The target was a bacterial ubiquitin Mut7-C domain-containing protein, possibly just one domain of it.

Target sequence: MVKVKLHLHLARFGEMGNKEFTINYEENMTLESLLKKLRIPKEEVGMFVVNGRWQDKNYIILDKDSIEIFPVYLGG

Starting nanobody, numbered sequentially along the chain: QVQLQESGGGLVQAGGSLTLSCAVSGLTSSDSLAGWFRQAPGKEREFVAAIGVFSPATYYTDSVKGRFTISRDNAKNTVFLQMNSLKPEDTAVYYCAAYERVYDYRRGRRVIYDYWGQGTQVTVSS

The two are predicted to dock like this:
Amino acid sequence: MVKVKLHLHLARFGEMGNKEFTINYEENMTLESLLKKLRIPKEEVGMFVVNGRWQDKNYIILDKDSIEIFPVYLGG
Amino acid sequence: QVQLQESGGGLVQAGGSLTLSCAVSGLTSSDSLAGWFRQAPGKEREFVAAIGVFSPATYYTDSVKGRFTISRDNAKNTVFLQMNSLKPEDTAVYYCAAYERVYDYRRGRRVIYDYWGQGTQVTVSS
Repeated sequence: MVKVKLHLHLARFGEMGNKEFTINYEENMTLESLLKKLRIPKEEVGMFVVNGRWQDKNYIILDKDSIEIFPVYLGG
Repeated sequence: QVQLQESGGGLVQAGGSLTLSCAVSGLTSSDSLAGWFRQAPGKEREFVAAIGVFSPATYYTDSVKGRFTISRDNAKNTVFLQMNSLKPEDTAVYYCAAYERVYDYRRGRRVIYDYWGQGTQVTVSS
């Protein structure tokens, strides 16, 4: 089981509209492939935090990971 | 070489305020963040707040939004976390952290590096 939390307006892409939910572990799934599974446009994502660390879209998700996804902020 | 030095922790009564500081030097990537994570006893480390090193982007976890404010002083290369309306649940070791994505020509892709301070204790009494 993998825990997912979608911050701010990304919550609209959550399971049943929930900002916090779990997904089944899948071998070799990246954060980028998770975005595709959740139908989150990659352009809307600003950063990932996994198990209390920043991570990149290429991070390979492990079982029991806790994932937080934040939307882009208005950058300069 | 990236260096992080945090300060400003301490003991404060619930409802009180503290300001954490982190001097951050050596970051070169325009795609960089600095900020804080915290770890309470018996809990996993969690994200608190972050700010773009070269951009105005700010990020907050839900439980601190509206109470904590992250900011930068570019002249001093220092990031500040103003913590207001503190609650006992905010008690934790607060770690300054930085993150940058750097293009790695050998790998032909961007690689991330993260950097961590040694932590400063914040204790909020009821």

Nothing here was measured: all structures and binding effects were computational predictions.

## Round 1

We begin with A50L, P56T and A57P in the binder's CDR2. A50 lay against target W54, while the other two grazed target Y73 and L74. The trio was predicted to be highly damaging, and no reliable complex emerged. Leucine may have crowded W54, or the relocated proline may have distorted the loop.

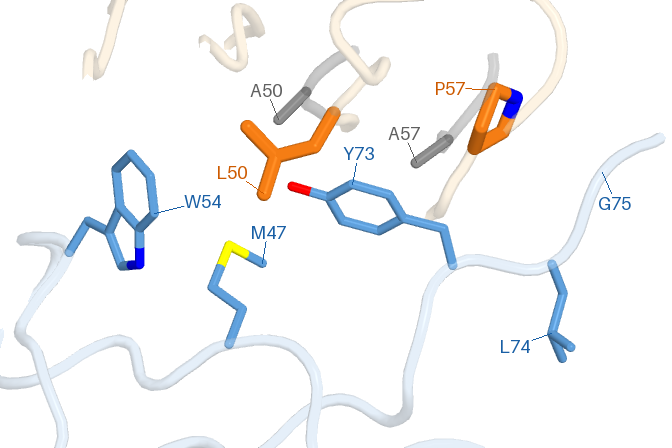
A50L and A57P near target W54, Y73 and L74, with old side chains gray, new ones orange and target residues blue. Each close-up shows one of several predicted models, with close polar atoms joined by dashes; some don't hold up in repeat predictions, and the text doesn't count them.

## Round 2

Y99G removed a CDR3 ring that rested on target W54. The change was predicted to be tolerated, and the starting design remained the parent. Glycine hardly reached W54, but binder T58 gained a backbone hydrogen bond with target Y73, and binder D62 one with target L8, perhaps compensating.

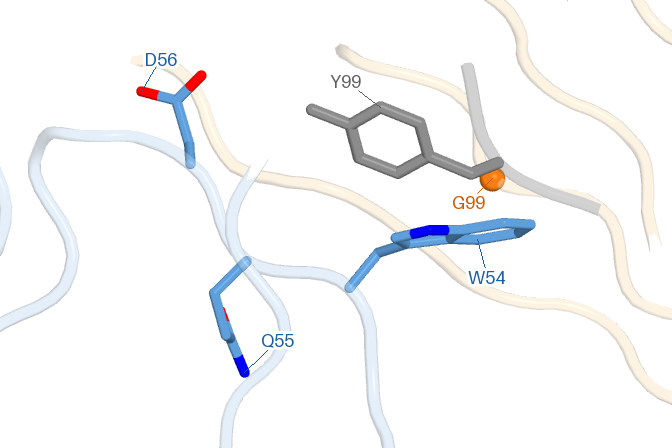
Y99G beside target W54, Q55 and D56.

## Round 3

P56L replaced a CDR2 proline skimming target Y73, and D114Y a CDR3 aspartate salt-bridged to target R53. The variant was far less likely to bind, by the model, which could not place it convincingly. Tyrosine gave up the charge and added bulk, though either substitution could have been responsible.

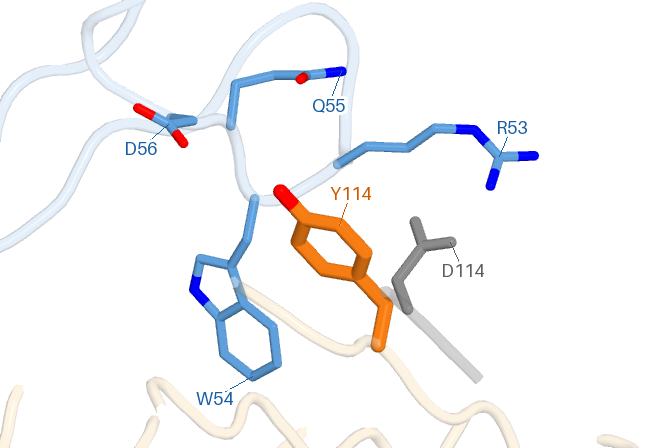
D114Y near target R53 and W54.

## Round 4

In CDR3, A98T enlarged a residue just brushing target W54, while D114W replaced the partner of target R53. This pair came out far behind in the prediction, with no dependable binding mode. Possibly the indole was too large for that spot.

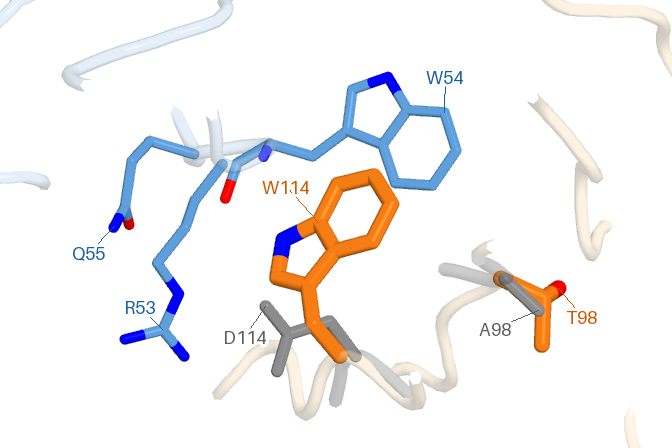
D114W and A98T overlaid on the parent's pose, near target R53 and W54.

## Round 5

Y99W enlarged the ring against target W54, and Y113P changed a CDR3 residue lacking steady target contact. Together they were predicted to be severely damaging, and the docking became uncertain. Proline restricts the backbone, so a misshapen loop was as plausible as an oversized ring.

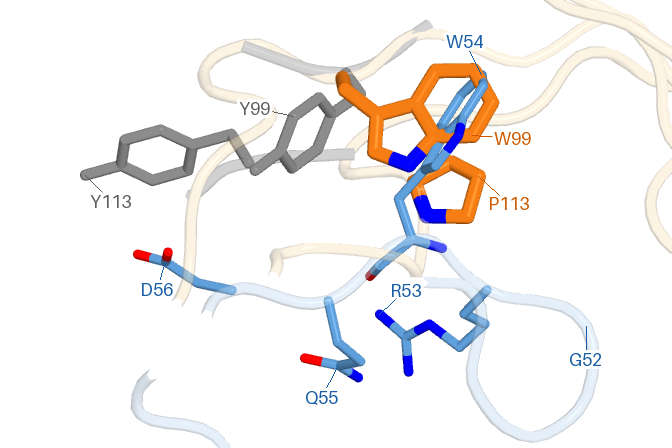
Y99W and Y113P overlaid on the parent's pose, near target R53, W54 and Q55.

## Round 6

R101S shortened a CDR3 arginine that only grazed target D56. It came out level in the prediction and was not kept. Serine made similarly faint contact, suggesting that this parent relied little on the arginine.

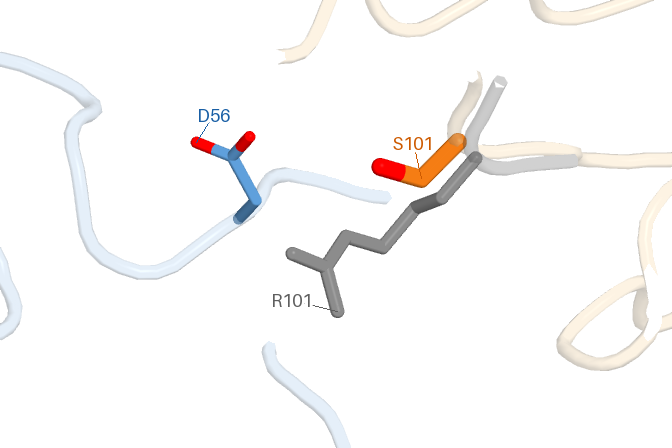
R101S near target D56.

## Round 7

Next came T58N in CDR2, with A97N and A98W in CDR3. T58 brushed target Y73, A97 sat against target W54, and A98 lay at that ring's edge. Binding became much less likely, by the model, and no trustworthy pose appeared. Replacing both small alanines may have left W54 too little room.

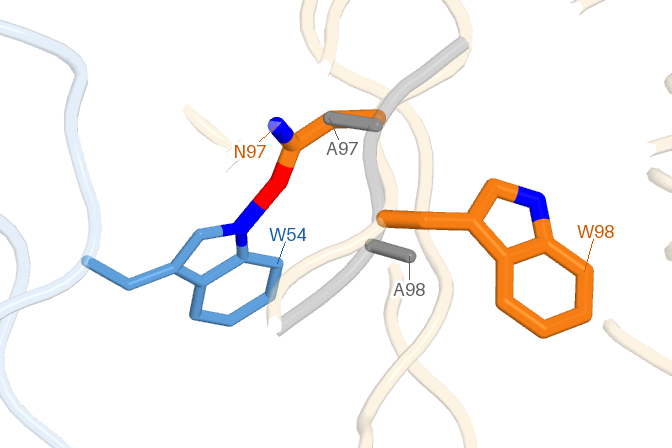
A97N and A98W beside target W54.

## Round 8

Y99R exchanged the tyrosine on target W54 for arginine. It came out ahead in the prediction and became the parent. Arginine still lay against W54, although binder A50 loosened from that ring and binder F37 from target R53. A cation–π interaction might explain why arginine offered more than tyrosine or glycine, but the contacts alone did not establish it.

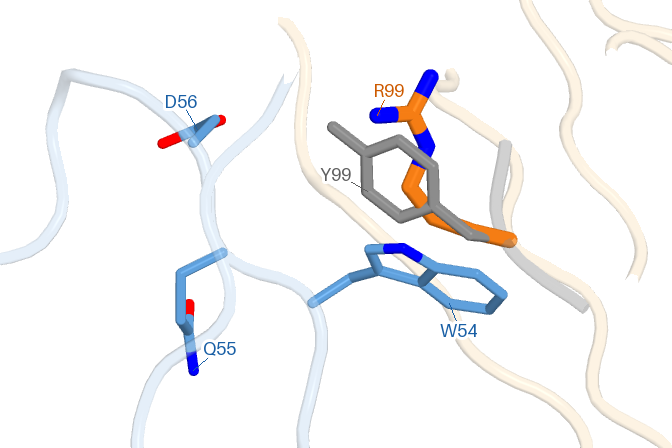
Y99R beside target W54, Q55 and D56.

## Round 9

P56F and Y59D both altered CDR2, where P56 skimmed target G75 and Y59 covered target G46, M47 and F70. The pair was predicted to be very damaging, leaving no credible complex. Aspartate probably suited that greasy patch poorly, although P56F may have contributed.

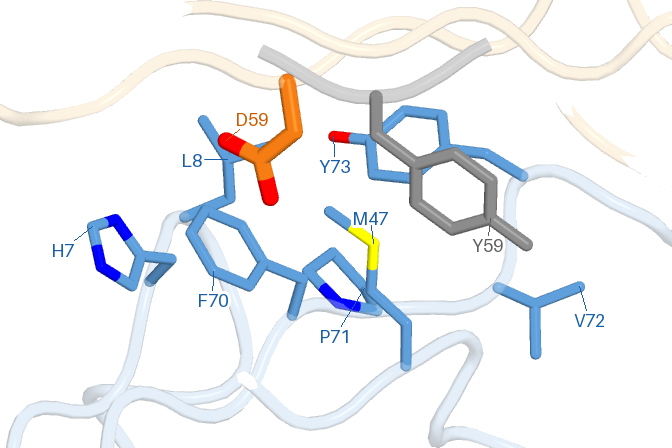
Y59D near target M47, F70 and P71.

## Round 10

This round combined T58A, A97L and D114P, at positions grazing target Y73 and G75, resting on W54, and pairing with R53, respectively. The variant fell far behind in the prediction and had no well-defined pose. Crowding by leucine and backbone strain from proline were both candidate causes.

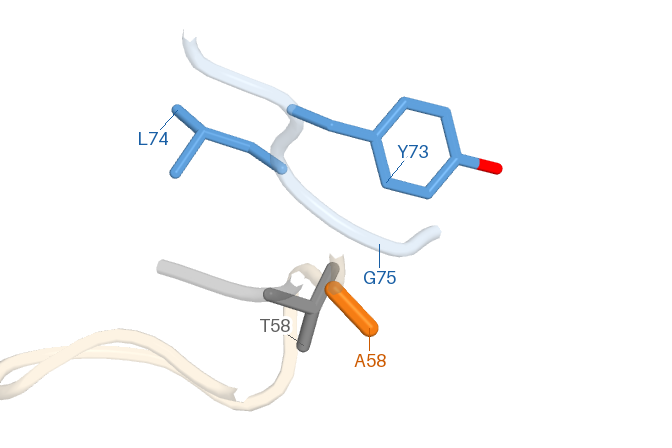
T58A overlaid on the parent's pose, near target Y73, L74 and G75.

## Round 11

D114Q alone neutralized the salt-bridge partner of target R53. It was predicted to be tolerated, and the parent stayed. Glutamine leaned on target W54 and hydrogen-bonded to its backbone, apparently a fair trade. Losing the charge was therefore unlikely to explain the earlier setbacks involving this position by itself.

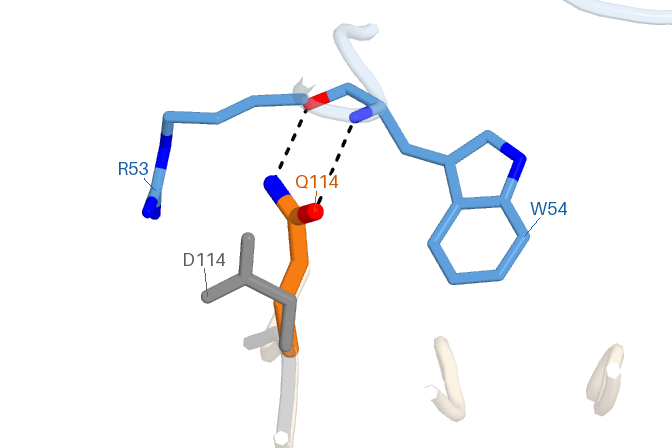
D114Q beside target R53 and W54.

## Round 12

R110S trimmed a CDR3 arginine in faint contact with target D56. Binding was about as likely as before, by the model, so it was not adopted. Serine brushed target D56 and N58, and binder P56 and A57 settled against target Y73 without evident benefit.

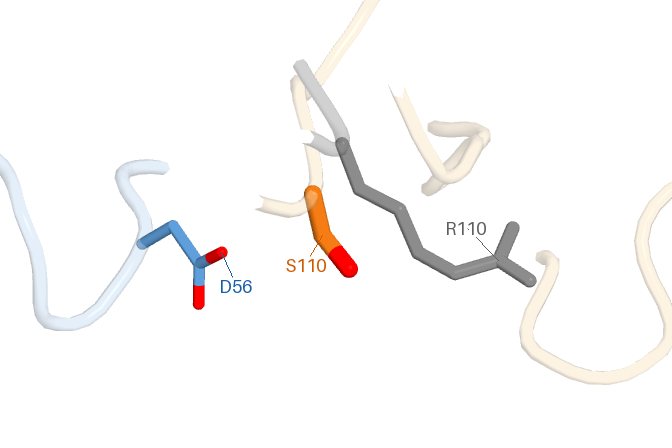
R110S near target D56.

## Round 13

R109K kept the positive charge at a CDR3 position that just reached target N58. The prediction was essentially unchanged, as was the parent. Lysine made no lasting contact, suggesting a peripheral position.

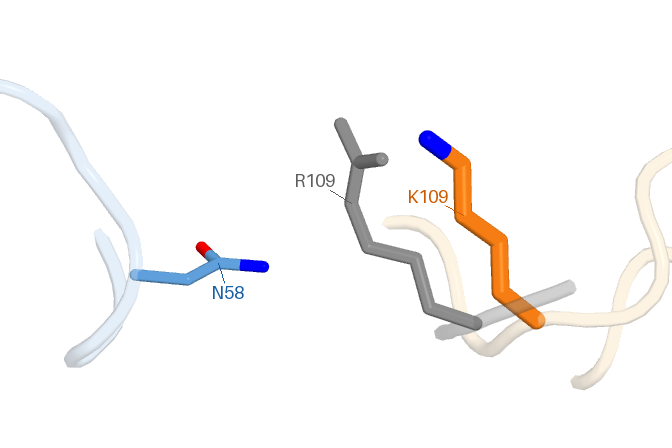
R109K near target N58.

## Round 14

Y59W enlarged the ring over target G46, M47 and F70, while R107H changed a CDR3 residue with no steady target contact. The pair was predicted to be advantageous, and both were carried forward.

Tryptophan covered M47 and F70 and hydrogen-bonded to the backbone of target P71. Binder P56 and A57 closed onto target Y73, and binder F37 regained target R53. H107 stayed clear, making the indole the likelier contributor, though it was never tested alone.

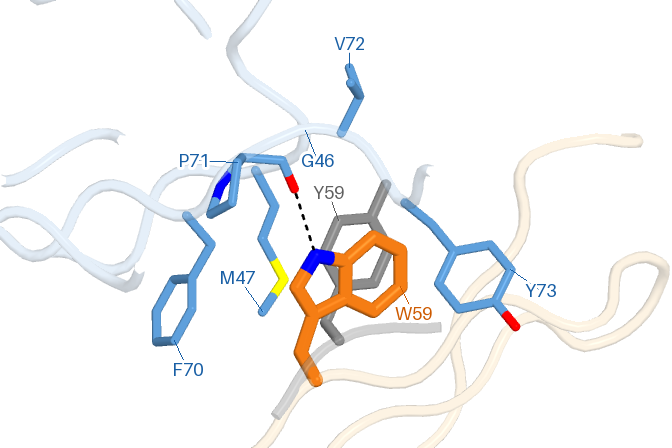
Y59W beside target M47, F70 and P71.

## Round 15

T58I, I112L and D114N came together. T58 grazed target Y73, I112 in CDR3 lay against target Q55 and D56, and D114 paired with target R53. The variant was more likely to bind, by the model, and became the parent.

I58 still only skimmed Y73, but L112 extended its packing to target W54. N114 rested against R53 and W54 and hydrogen-bonded to the W54 backbone. Fuller enclosure of that tryptophan was a plausible reason, but the credit could not be divided.

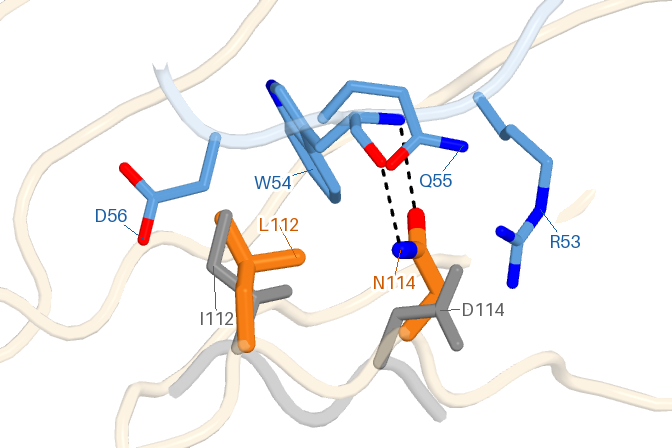
I112L and D114N beside target R53, W54, Q55 and D56.

## Round 16

A50Y put a ring where alanine now only brushed target W54, and N114G removed the amide engaging target R53 and W54. The combination came out far behind in the prediction, without a reliable pose. Tyrosine may have crowded the site, as leucine might have earlier, while glycine offered no side chain to pack.

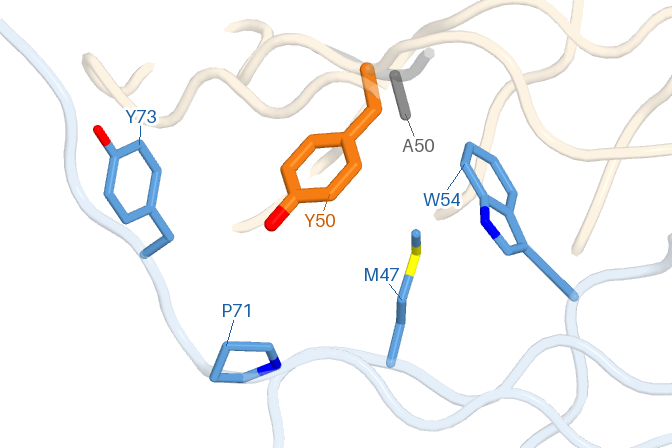
A50Y near target M47, W54, P71 and Y73.

## Round 17

R109S removed the charge from the residue grazing target N58. It was predicted to be tolerated but was not retained. Like lysine, serine held no steady contact, so the position apparently mattered little.

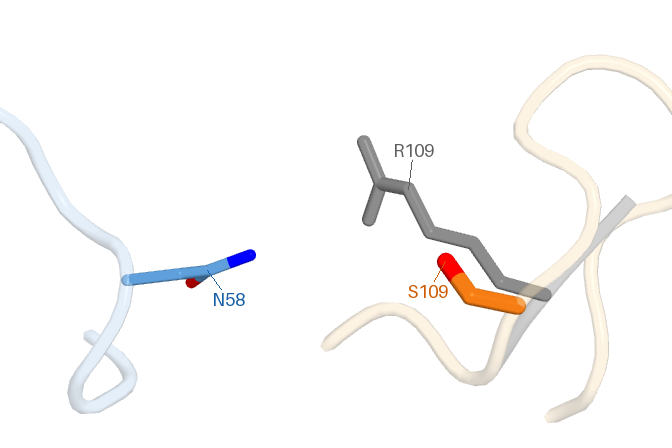
R109S near target N58.

## Round 18

L33R in CDR1 accompanied A98V and R101E. L33 rested on target W54, A98 brushed it, and R101 by now formed a salt bridge with target D56. The variant was much less likely to bind, by the model.

R33 left W54 and hydrogen-bonded to the backbone of target G46, V98 still barely reached W54, and E101 placed a negative charge near D56. Lost hydrophobic packing and charge repulsion may both have hurt.

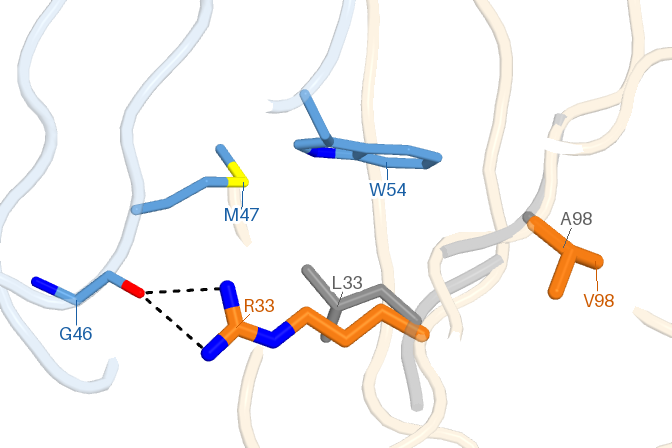
L33R and A98V near target G46, M47 and W54.

## Round 19

W59Y and L112I restored two starting residues, alongside N114H. W59 covered target G46, M47 and F70 and bonded to the P71 backbone, while L112 and N114 both touched target W54. The set was predicted to be strongly damaging.

Y59 bonded to the G46 backbone instead, and I112 lost W54. H114 preserved asparagine's contacts and added a hydrogen bond to target R53, yet binder W116 lost R53 and binder A57 lost target Y73. The extra bond seemingly could not offset the poorer packing.

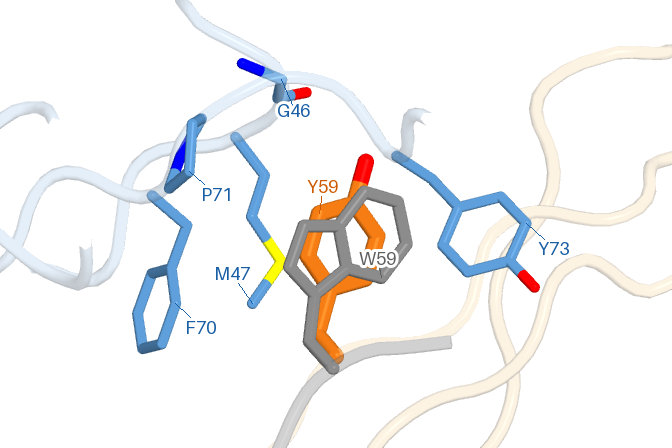
W59Y beside target G46, M47, F70 and P71.

## What the predictions favored

The best design came from round 15 and carried T58I, Y59W, Y99R, R107H, I112L and D114N. It came out far ahead of the start in the prediction, with a confidently modelled interface.

Final sequence: QVQLQESGGGLVQAGGSLTLSCAVSGLTSSDSLAGWFRQAPGKEREFVAAIGVFSPAIWYTDSVKGRFTISRDNAKNTVFLQMNSLKPEDTAVYYCAARERVYDYRHGRRVLYNYWGQGTQVTVSS

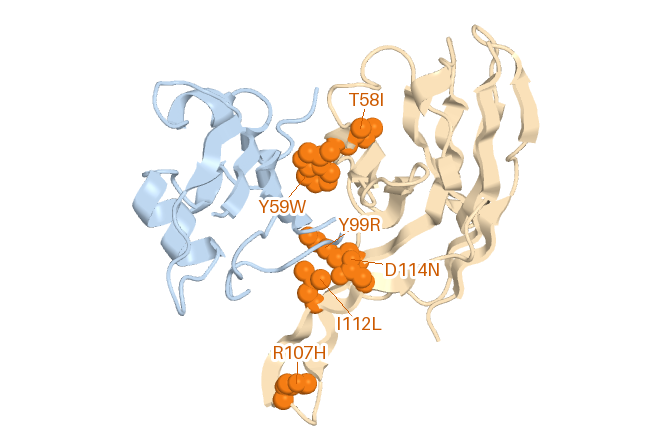
The final complex, with the target pale blue, the binder pale orange and side chains differing from the start as orange spheres.

Above all, the predictions favored enclosing target W54. The binder did so with hydrophobic L33, F37 and L112, a small A97, arginine at 99 and a neutral amide at 114 that reached the W54 backbone. Binder F37, N114 and W116 also lay against target R53, while binder R45 bonded to the backbone of target G52.

The target's hydrophobic patch around M47 and F70 suited aromatics: binder F47 and W59, the latter also bonding to the backbone of target P71. Around the edges, binder A57 met target Y73, binder D62 paired with target K5 and K19, and binder R101 with target D56, although serine at 101 had been tolerated earlier. Binder positions 109 and 110 appeared permissive.

The predictions disfavored variants with larger residues at binder positions 50, 97 or 98, rings or glycine at 114, new prolines in the loops, replacement of P56, or charges at 33 and 59. Those warnings all came from combined substitutions, so each remained tentative, as did the case for keeping negative charge away from target D56.